A nanobody against a Nocardia DUF732 protein

The surface this nanobody covers on its target, a DUF732 domain-containing protein from Nocardia, is largely helical, with loops at its edges. The structures are predictions, and every verdict on binding derives from them, with nothing measured.

Target sequence: MVSAPSATAVTVSRFISCVTTEAPGTTAHPENSGLGPASQTTCGEFRKLDIEGEKSLMDRILAENPGSKFDGSPNVALGTAKLVCLSKSEADKPVAVAIGMVTE

Starting nanobody: QVQLQESGGGLVEAGGSLRLSCLGSGLDIIILEEGWFRQAPGKEREFVASINVPSGITNYADSVKGRFTISRDNAKNTVYLQMSSLKPEDTAVYYCAGLFENDKIVWGQGTQVTVSS

In silico complex, binder last:
Amino acid sequence: MVSAPSATAVTVSRFISCVTTEAPGTTAHPENSGLGPASQTTCGEFRKLDIEGEKSLMDRILAENPGSKFDGSPNVALGTAKLVCLSKSEADKPVAVAIGMVTE
Amino acid sequence: QVQLQESGGGLVEAGGSLRLSCLGSGLDIIILEEGWFRQAPGKEREFVASINVPSGITNYADSVKGRFTISRDNAKNTVYLQMSSLKPEDTAVYYCAGLFENDKIVWGQGTQVTVSS
């Protein structure tokens, strides 16, 4: 006795039983908002930097976001970030968002 | 030696207004950024508003934009938080914080704001 393969071909135009691609990486991330690499840095990550790292990061964030309210004022952006990022509730928020540099 | 002292907290009805003050004291202090934070019972301390002292550039948490205004009187070494259209969810201990030129952070002891419904 030979077992016939139970291959069910889809022959009905209105019947779809194929295994679709797995759900794509489904985590919504700020990268879909158009933020550049430095601008994605969170307050939590910012707080771990030393003084030189903070300045370097802020210069790169400003370069990624020309025309912001901090344009031309890196020390102002840095001072605001140092204060705002003290809030633990901001820890997962990009610094650029938390300080109002990016309006959405 | 450097100190920040809040005042002006109290009980206010919803929809009301209140002005907080934060007086800075200490020898030869140079302050770069000042701000207000708040902490409700059982919650983390959250950012409310900040002002960059040299430039006057302000920043606000989304939850208070349009209702709260931060300002500074440089001659009096005092920062203010004008709160209006107050809601019960604004109930918290409000803290003043300052960033100084030597990268030092100083906190006040806090002032209670209670908004009754």
């Amino acid at each position: 006795m030979v077992s016939a393969p139970s291959a069910t071909a889809v022959t009905v135009s209105r019947f779809i039983s194929c295994v679709t691609t797995e759900a794509p990486g489904t985590t919504a991330h700020p990268e879909n908002s158009g933020l550049g690499p430095a601008s994605q840095t969170t307050c939590g990550e910012f707080r771990k930097l030393d003084i030189e790292g903070e300045k370097s990061l802020m210069d790169r964030i400003l370069a990624e976001n020309p025309g912001s309210k901090f344009d031309g004022s890196p020390n102002v952006a840095l001072g605001t970030a140092k204060l705002v990022c003290l809030s633990k509730s901001e820890a997962d928020k990009p610094v650029a968002v938390a300080i109002g540099m990016v309006t959405e | 030696q450097v100190q920040l002292q809040e005042s002006g907290g109290g009980l206010v009805e919803a929809g009301g207004s209140l002005r907080l003050s934060c007086l800075g004291s200490g020898l030869d202090i140079i302050i770069l950024e000042e701000g207000w934070f708040r902490q409700a019972p059982g919650k983390e301390r959250e950012f409310v508003a900040s002002i960059n002292v040299p430039s006057g550039i302000t920043n606000y948490a989304d939850s208070v934009k349009g209702r709260f205004t931060i300002s500074r009187d440089n001659a009096k070494n005092t920062v203010y938080l004008q709160m209006s259209s107050l809601k019960p969810e604004d109930t918290a201990v409000y803290y003043c914080a300052g960033l100084f030129e030597n990268d030092k952070i100083v906190w006040g002891q806090g002032t209670q704001v209670t908004v009754s419904s």

Residues are numbered sequentially along each chain, without an antibody numbering scheme. The nanobody's CDR1 and CDR3 loops meet the target helix around Gly79, Lys82 and Leu83. CDR2 reaches target Lys69, Phe70, Val76 and Ile99, while the framework covers Leu83 to Lys88. All swaps are in the binder, and each candidate is built on and compared with the reference, the best design so far.

1. What does S50L/L99E do? Binder Ser50 in CDR2 grazes target Thr80, Leu83 and Val84, while Leu99 in CDR3 rests on target Gly79 and Lys82. Result: Predicted affinity falls sharply, and no reliable complex emerges. Leucine may crowd position 50, or glutamate may be a poor substitute for a nonpolar contact, even beside a lysine.

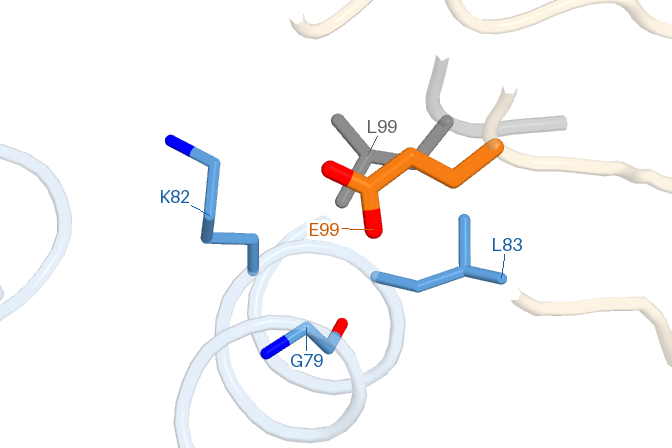
L99E beside target Gly79, Lys82 and Leu83, with the old side chain gray, the new one orange and target residues blue. The close-ups each come from a single predicted structure, whose polar contacts are dashed; the text follows the consensus of the predictions, so the two can differ.

2. How does P54S/N59S fare in CDR2? Binder Pro54 has no lasting contact, while Asn59 hydrogen-bonds to the backbone of target Ala98 and touches Ile99. Result: The modelled interface improves, making this the reference. Ser59 still touches target Ile99 and now hydrogen-bonds to its backbone and to Lys69. These bonds may help, but so might freeing the loop from proline, although Ser54 makes no steady contact.

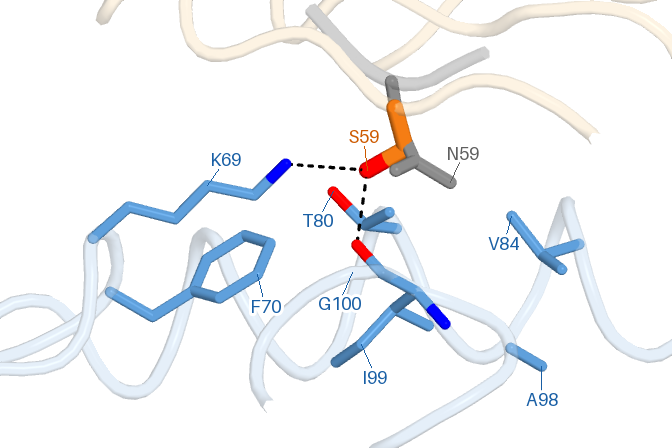
N59S among target Lys69, Ala98 and Ile99.

3. What follows from E33N/S50R/T58S/D103K? Binder Glu33 in CDR1 lies against target Gly79, Thr80 and Leu83, hydrogen-bonding to Thr80, and Ser50 skims the same helix. Binder Thr58 bonds through its backbone to target Lys69, and Asp103 forms a salt bridge with target Lys82. Result: The predicted effect is strongly negative, with no dependable binding arrangement. Arginine's bulk and a positive charge facing target Lys82 are both plausible causes.

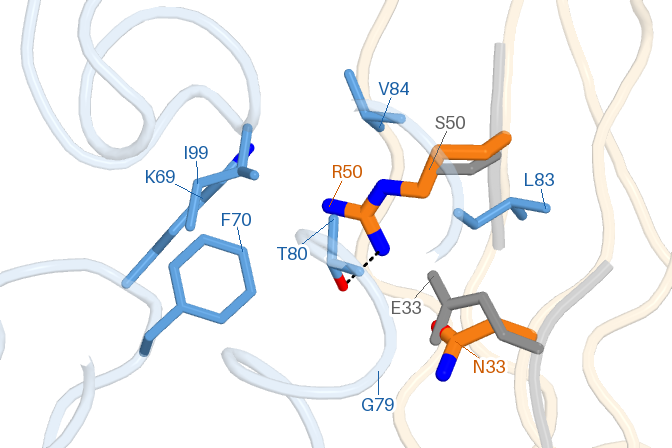
E33N and S50R near target Gly79, Thr80, Leu83 and Val84.

4. How does E33Y/N52H/S54I/S55Y compare? Binder Glu33 sits on the helix at target Gly79. In CDR2, Asn52 rests on target Val76, Ser55 brushes it, and Ser54 has no steady partner. Result: This is expected to be a much weaker binder, and its placement is uncertain. Every swap adds bulk, perhaps more than this surface can accommodate.

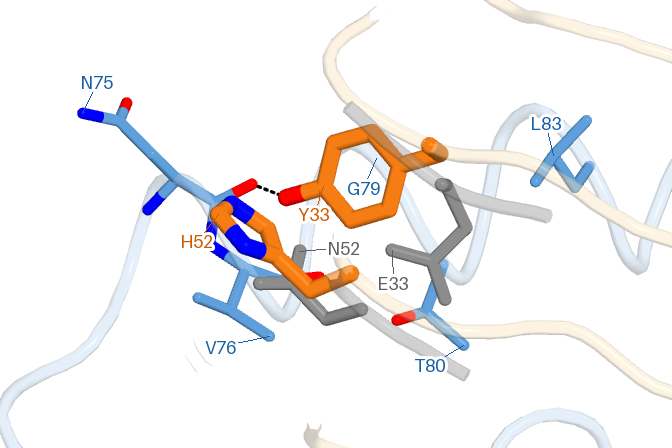
E33Y and N52H near target Val76, Gly79 and Leu83.

5. What happens with E33S/S50F? Binder Glu33 hydrogen-bonds to target Thr80, which Ser50 touches only lightly. Result: The modelled interface deteriorates markedly. Ser33 loses that bond and only grazes the helix, while Phe50 presses on target Thr80, Leu83 and Val84. Binder Ile57 leaves target Val76, and Ser59 loses its bond to target Ile99, suggesting that the ring displaces CDR2.

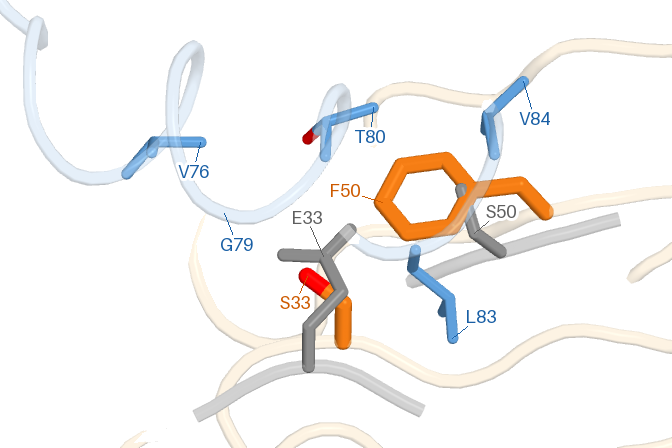
E33S and S50F against target Thr80, Leu83 and Val84.

6. What comes of E33Y/N52L/I57Q/D103Q? Binder Glu33 contacts the helix, Asn52 touches target Val76, Ile57 rests on target Lys69, Phe70 and Val76, and Asp103 pairs with target Lys82. Result: The set is predicted to be highly deleterious and yields no trustworthy complex. Crowding at 33, added polarity at 57 and the missing charge at 103 could each contribute.

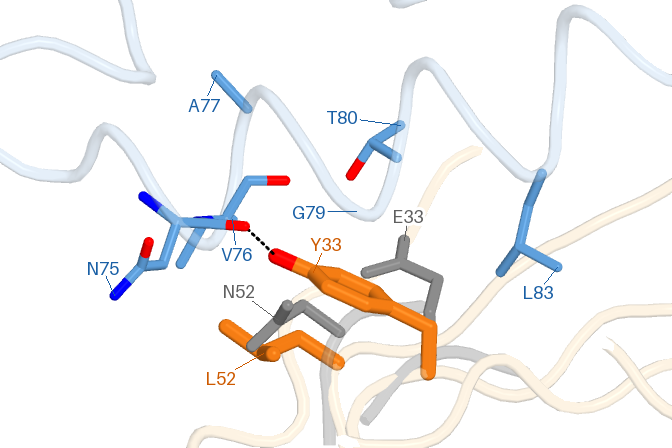
E33Y and N52L near target Val76, Gly79 and Thr80.

7. Where does E33S/K104L lead? Binder Glu33 lies on target Gly79, Thr80 and Leu83, while Lys104 in CDR3 has no regular contact. Result: Predicted affinity rises, and this becomes the reference. Ser33 only skims the helix and Leu104 finds no steady partner, so new contacts do not explain the gain. Removing a charge from a largely nonpolar patch may help. Since candidate 5 also carries Ser33, Phe50 looks the likelier problem there.

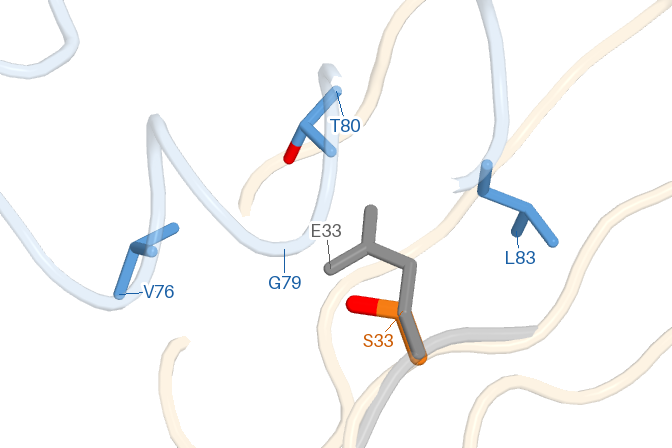
E33S facing target Gly79, Thr80 and Leu83.

8. What is the effect of S33Y/G35S/S55D/I105L? Binder Ser33 and Gly35, both in CDR1, graze target Leu83. Binder Ser55 brushes target Val76, and Ile105 in CDR3 rests on target Leu86. Result: Predicted affinity drops steeply, with no settled position for the nanobody. Tyr33 again accompanies such a loss, though aspartate beside nonpolar target Val76 could also be costly.

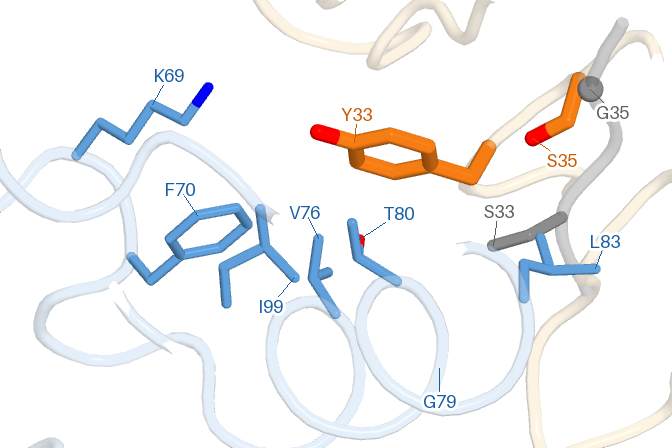
S33Y and G35S near target Gly79, Thr80 and Leu83.

9. How does S50F/S59N perform? Binder Ser50 skims target Thr80, Leu83 and Val84, while Ser59 touches target Ile99 and bonds to its backbone. Result: The candidate is expected to be a far weaker binder and cannot be placed reliably. Asn59 is compatible with the starting complex, so suspicion falls mainly on the bulk of Phe50.

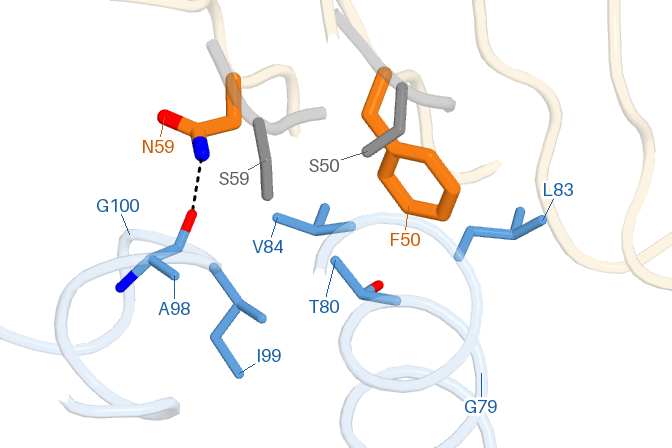
S59N and S50F near target Thr80, Val84, Ala98 and Ile99.

10. What does G35D/I57V change? Binder Gly35 hardly touches target Leu83, while Ile57 spans target Lys69, Phe70 and Val76. Result: The predicted effect is large and negative. The shorter Val57 no longer reaches target Val76. Asp35 now meets target Leu83, as do binder Leu99 and Ile105, while framework Phe37 loses it. Setting a carboxylate against leucine probably carries a penalty.

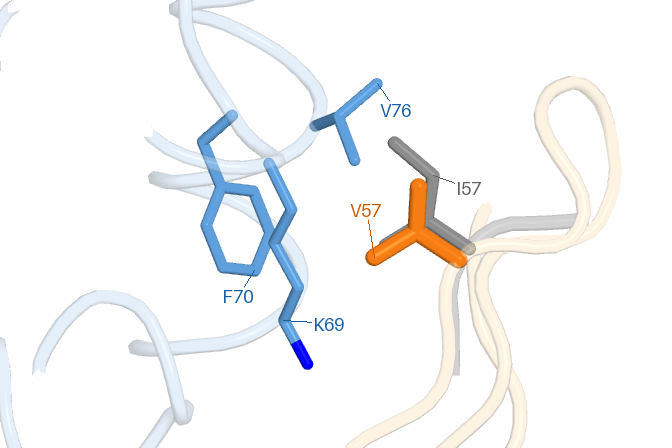
I57V beside target Lys69, Phe70 and Val76.

11. What about S33G/N52D/S59N/N102G? Binder Ser33 grazes the helix, Asn52 touches target Val76, Ser59 bonds to target Ile99, and Asn102 in CDR3 has no stable contact. Result: The modelled interface deteriorates greatly. Gly33 keeps only a faint touch on target Leu83, Asp52 stays on Val76, Asn59 bonds to the Ala98 backbone, and Gly102 remains free. The contacts explain little, though charge against valine and extra loop flexibility may both matter.

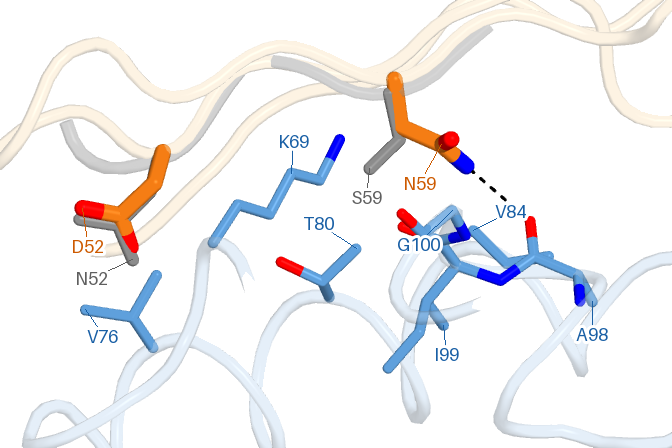
S59N and N52D near target Val76, Ala98 and Ile99.

12. How does N52T/I57F/S59T/L99R turn out? Binder Asn52 and Ile57 share target Val76, Ser59 bonds to target Ile99, and Leu99 lies on target Gly79 and Lys82. Result: The combination is predicted to be severely deleterious. Thr52 adds target Phe70, Phe57 loses Val76, and Thr59 bonds to Ala98, while binder Thr58 lets go of target Lys69. Arg99 bonds to the backbone of target Lys82 but brings like charges together, a likely cost.

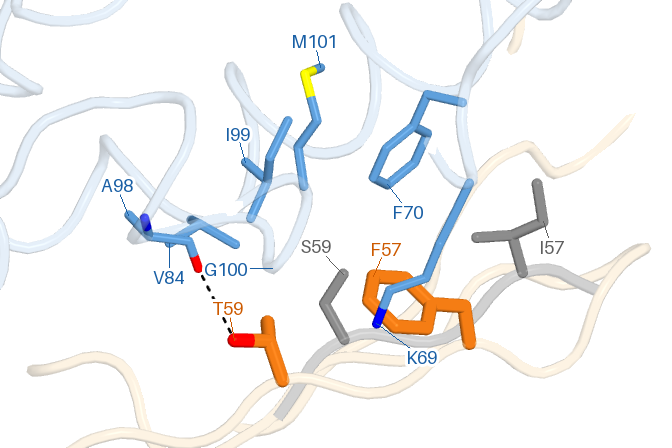
S59T and I57F near target Lys69, Phe70, Ala98 and Ile99.

13. What does N52H/S55Y bring? Binder Asn52 rests on target Val76, which Ser55 only brushes. Result: Predicted affinity falls. Both new rings contact target Val76, but binder Phe37 loses target Ser87. Fitting both around one valine may shift the nanobody.

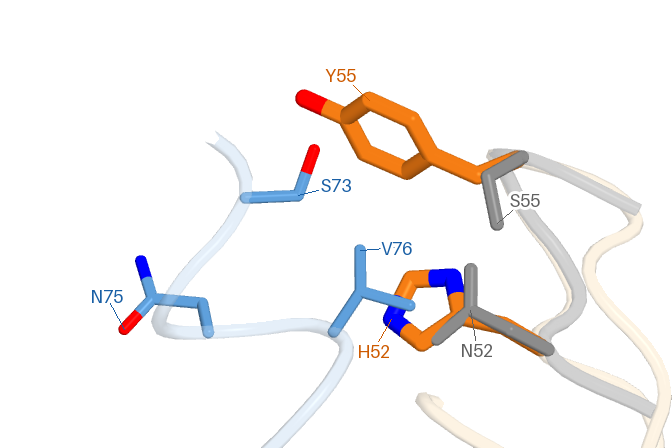
N52H and S55Y near target Ser73, Asn75 and Val76.

14. How does N52F/T58G measure up? Binder Asn52 touches target Val76, and the Thr58 backbone bonds to target Lys69. Result: This is expected to be a weaker binder. Phe52 spreads over target Asn75, Val76 and Gly79, and Gly58 keeps the backbone bond. Binder Ser33 and Phe47 gain contacts, while Trp107 loses target Leu86. The broader contact may not repay a shifted fit or a looser CDR2.

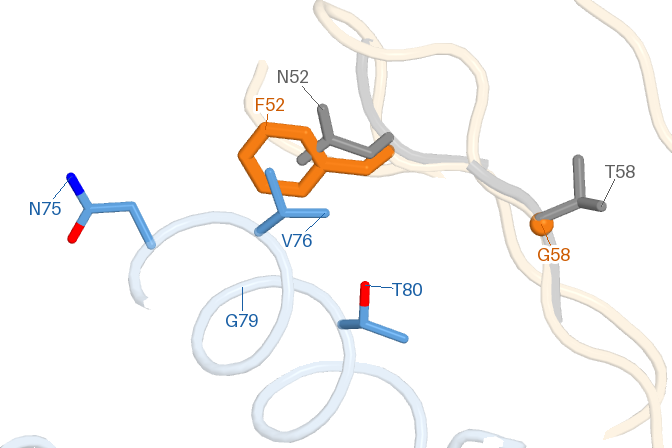
N52F and T58G, with target Asn75, Val76 and Gly79.

15. What happens with S59I/L99S? Binder Ser59 bonds to the backbone of target Ile99, and binder Leu99 covers target Gly79 and Lys82. Result: The predicted effect is heavily negative. Ile59 touches target Ile99, but its side chain cannot hydrogen-bond, and Ser99 contacts target Leu83 in place of its old partners. Binder Ile57, Thr58 and Ile105 also lose contacts, suggesting that both CDR2 and CDR3 loosen.

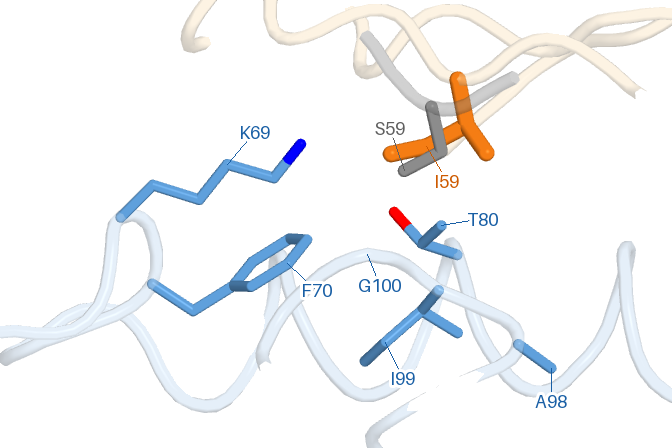
S59I near target Lys69, Ala98 and Ile99.

16. What follows from S33V/S55L/T58D/S59N? Binder Ser33 skims target Gly79, Thr80 and Leu83, and Ser55 skims target Val76. Binder Thr58 bonds to target Lys69, and Ser59 to target Ile99. Result: The set is predicted to be beneficial and becomes the reference. Val33 sits firmly on its three helix neighbours, Leu55 covers target Phe70 and Val76, and Asn59 bonds to the Ala98 backbone. Asp58 has no steady contact. Binder Phe47 gains target Glu90, while Ile57 gives up Val76 and Phe37 gives up Leu86 and Ser87. Better nonpolar packing plausibly outweighs these losses, though no single swap can be credited.

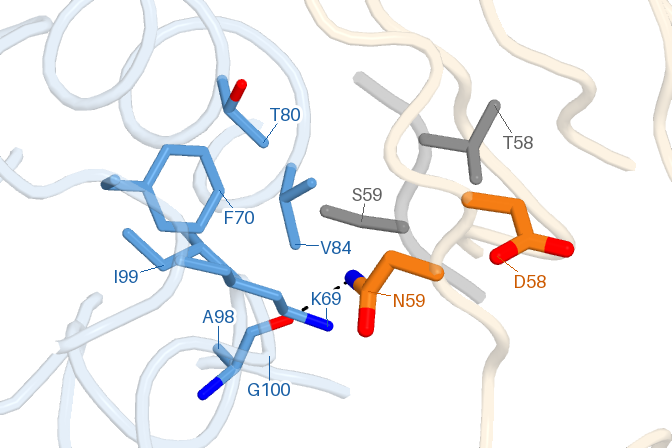
S59N and T58D near target Lys69, Ala98 and Ile99.

17. What is the effect of S50L/L55S? Binder Ser50 grazes target Thr80 and Val84, while Leu55 covers target Phe70 and Val76. Result: Predicted affinity falls a long way. Ser55 has no steady contact, Leu50 meets target Leu83, and binder Leu99 moves from target Lys82 to Leu83. Binder Asp58 gains a backbone bond to target Lys69, apparently too little to offset the lost packing and likely crowding.

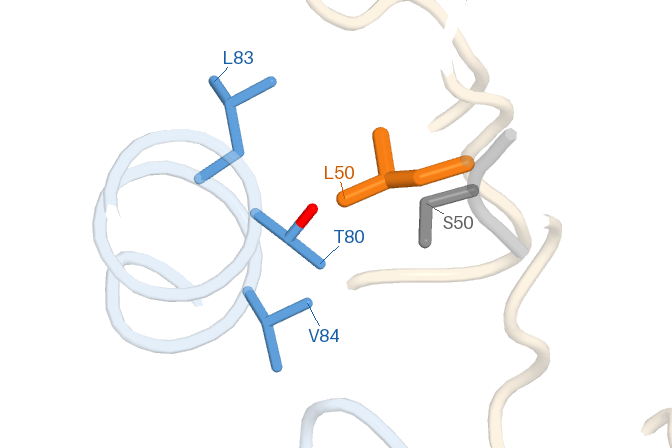
S50L near target Thr80, Leu83 and Val84.

18. How does V33Y/S50R fare? Binder Val33 sits on target Gly79, Thr80 and Leu83, with Ser50 lightly touching Thr80 and Val84. Result: The candidate is expected to be a much weaker binder, with no convincing complex. Both side chains are probably too large for the space against the helix.

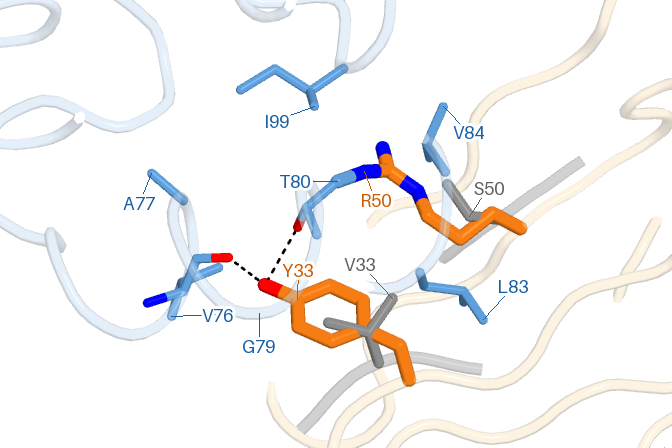
V33Y and S50R near target Gly79, Thr80, Leu83 and Val84.

Candidate 16 is the best design overall and is predicted to bind far more strongly than the start. It carries E33V/P54S/S55L/T58D/K104L, with position 59 back to asparagine.

Final nanobody: QVQLQESGGGLVEAGGSLRLSCLGSGLDIIILVEGWFRQAPGKEREFVASINVSLGIDNYADSVKGRFTISRDNAKNTVYLQMSSLKPEDTAVYYCAGLFENDLIVWGQGTQVTVSS

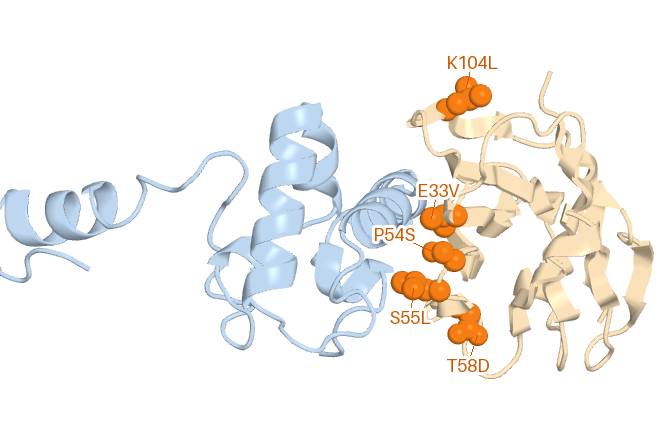
The whole final complex, with the target pale blue, the binder pale orange and side chains that differ from the start as orange spheres.

The predictions favor a close, mostly nonpolar fit along the target helix. Binder position 33 suits a compact residue such as valine against target Gly79, Thr80 and Leu83, with small Ser50 and Gly35 nearby. Binder Leu99 covers target Gly79 and Lys82, and framework Phe37 and Phe47 rest on target Leu83 and Val84. In CDR2, aliphatic Leu55 and Ile57, with the modest Asn52, cover target Lys69, Phe70 and Val76.

At the edges, the models favor polar partners: asparagine or serine at binder position 59 for the backbone of target Ala98 or Ile99, and acidic residues for target lysines. The final complex pairs binder Asp103 with Lys82, Glu44 with Lys88 and Asp62 with Lys93, although the two framework positions are untested.

The predictions disfavor tyrosine at binder position 33, bulk at 50, rings or charge at 52, and charged or small polar replacements for Leu99. Because every candidate combines swaps, these preferences are inferred from recurring patterns.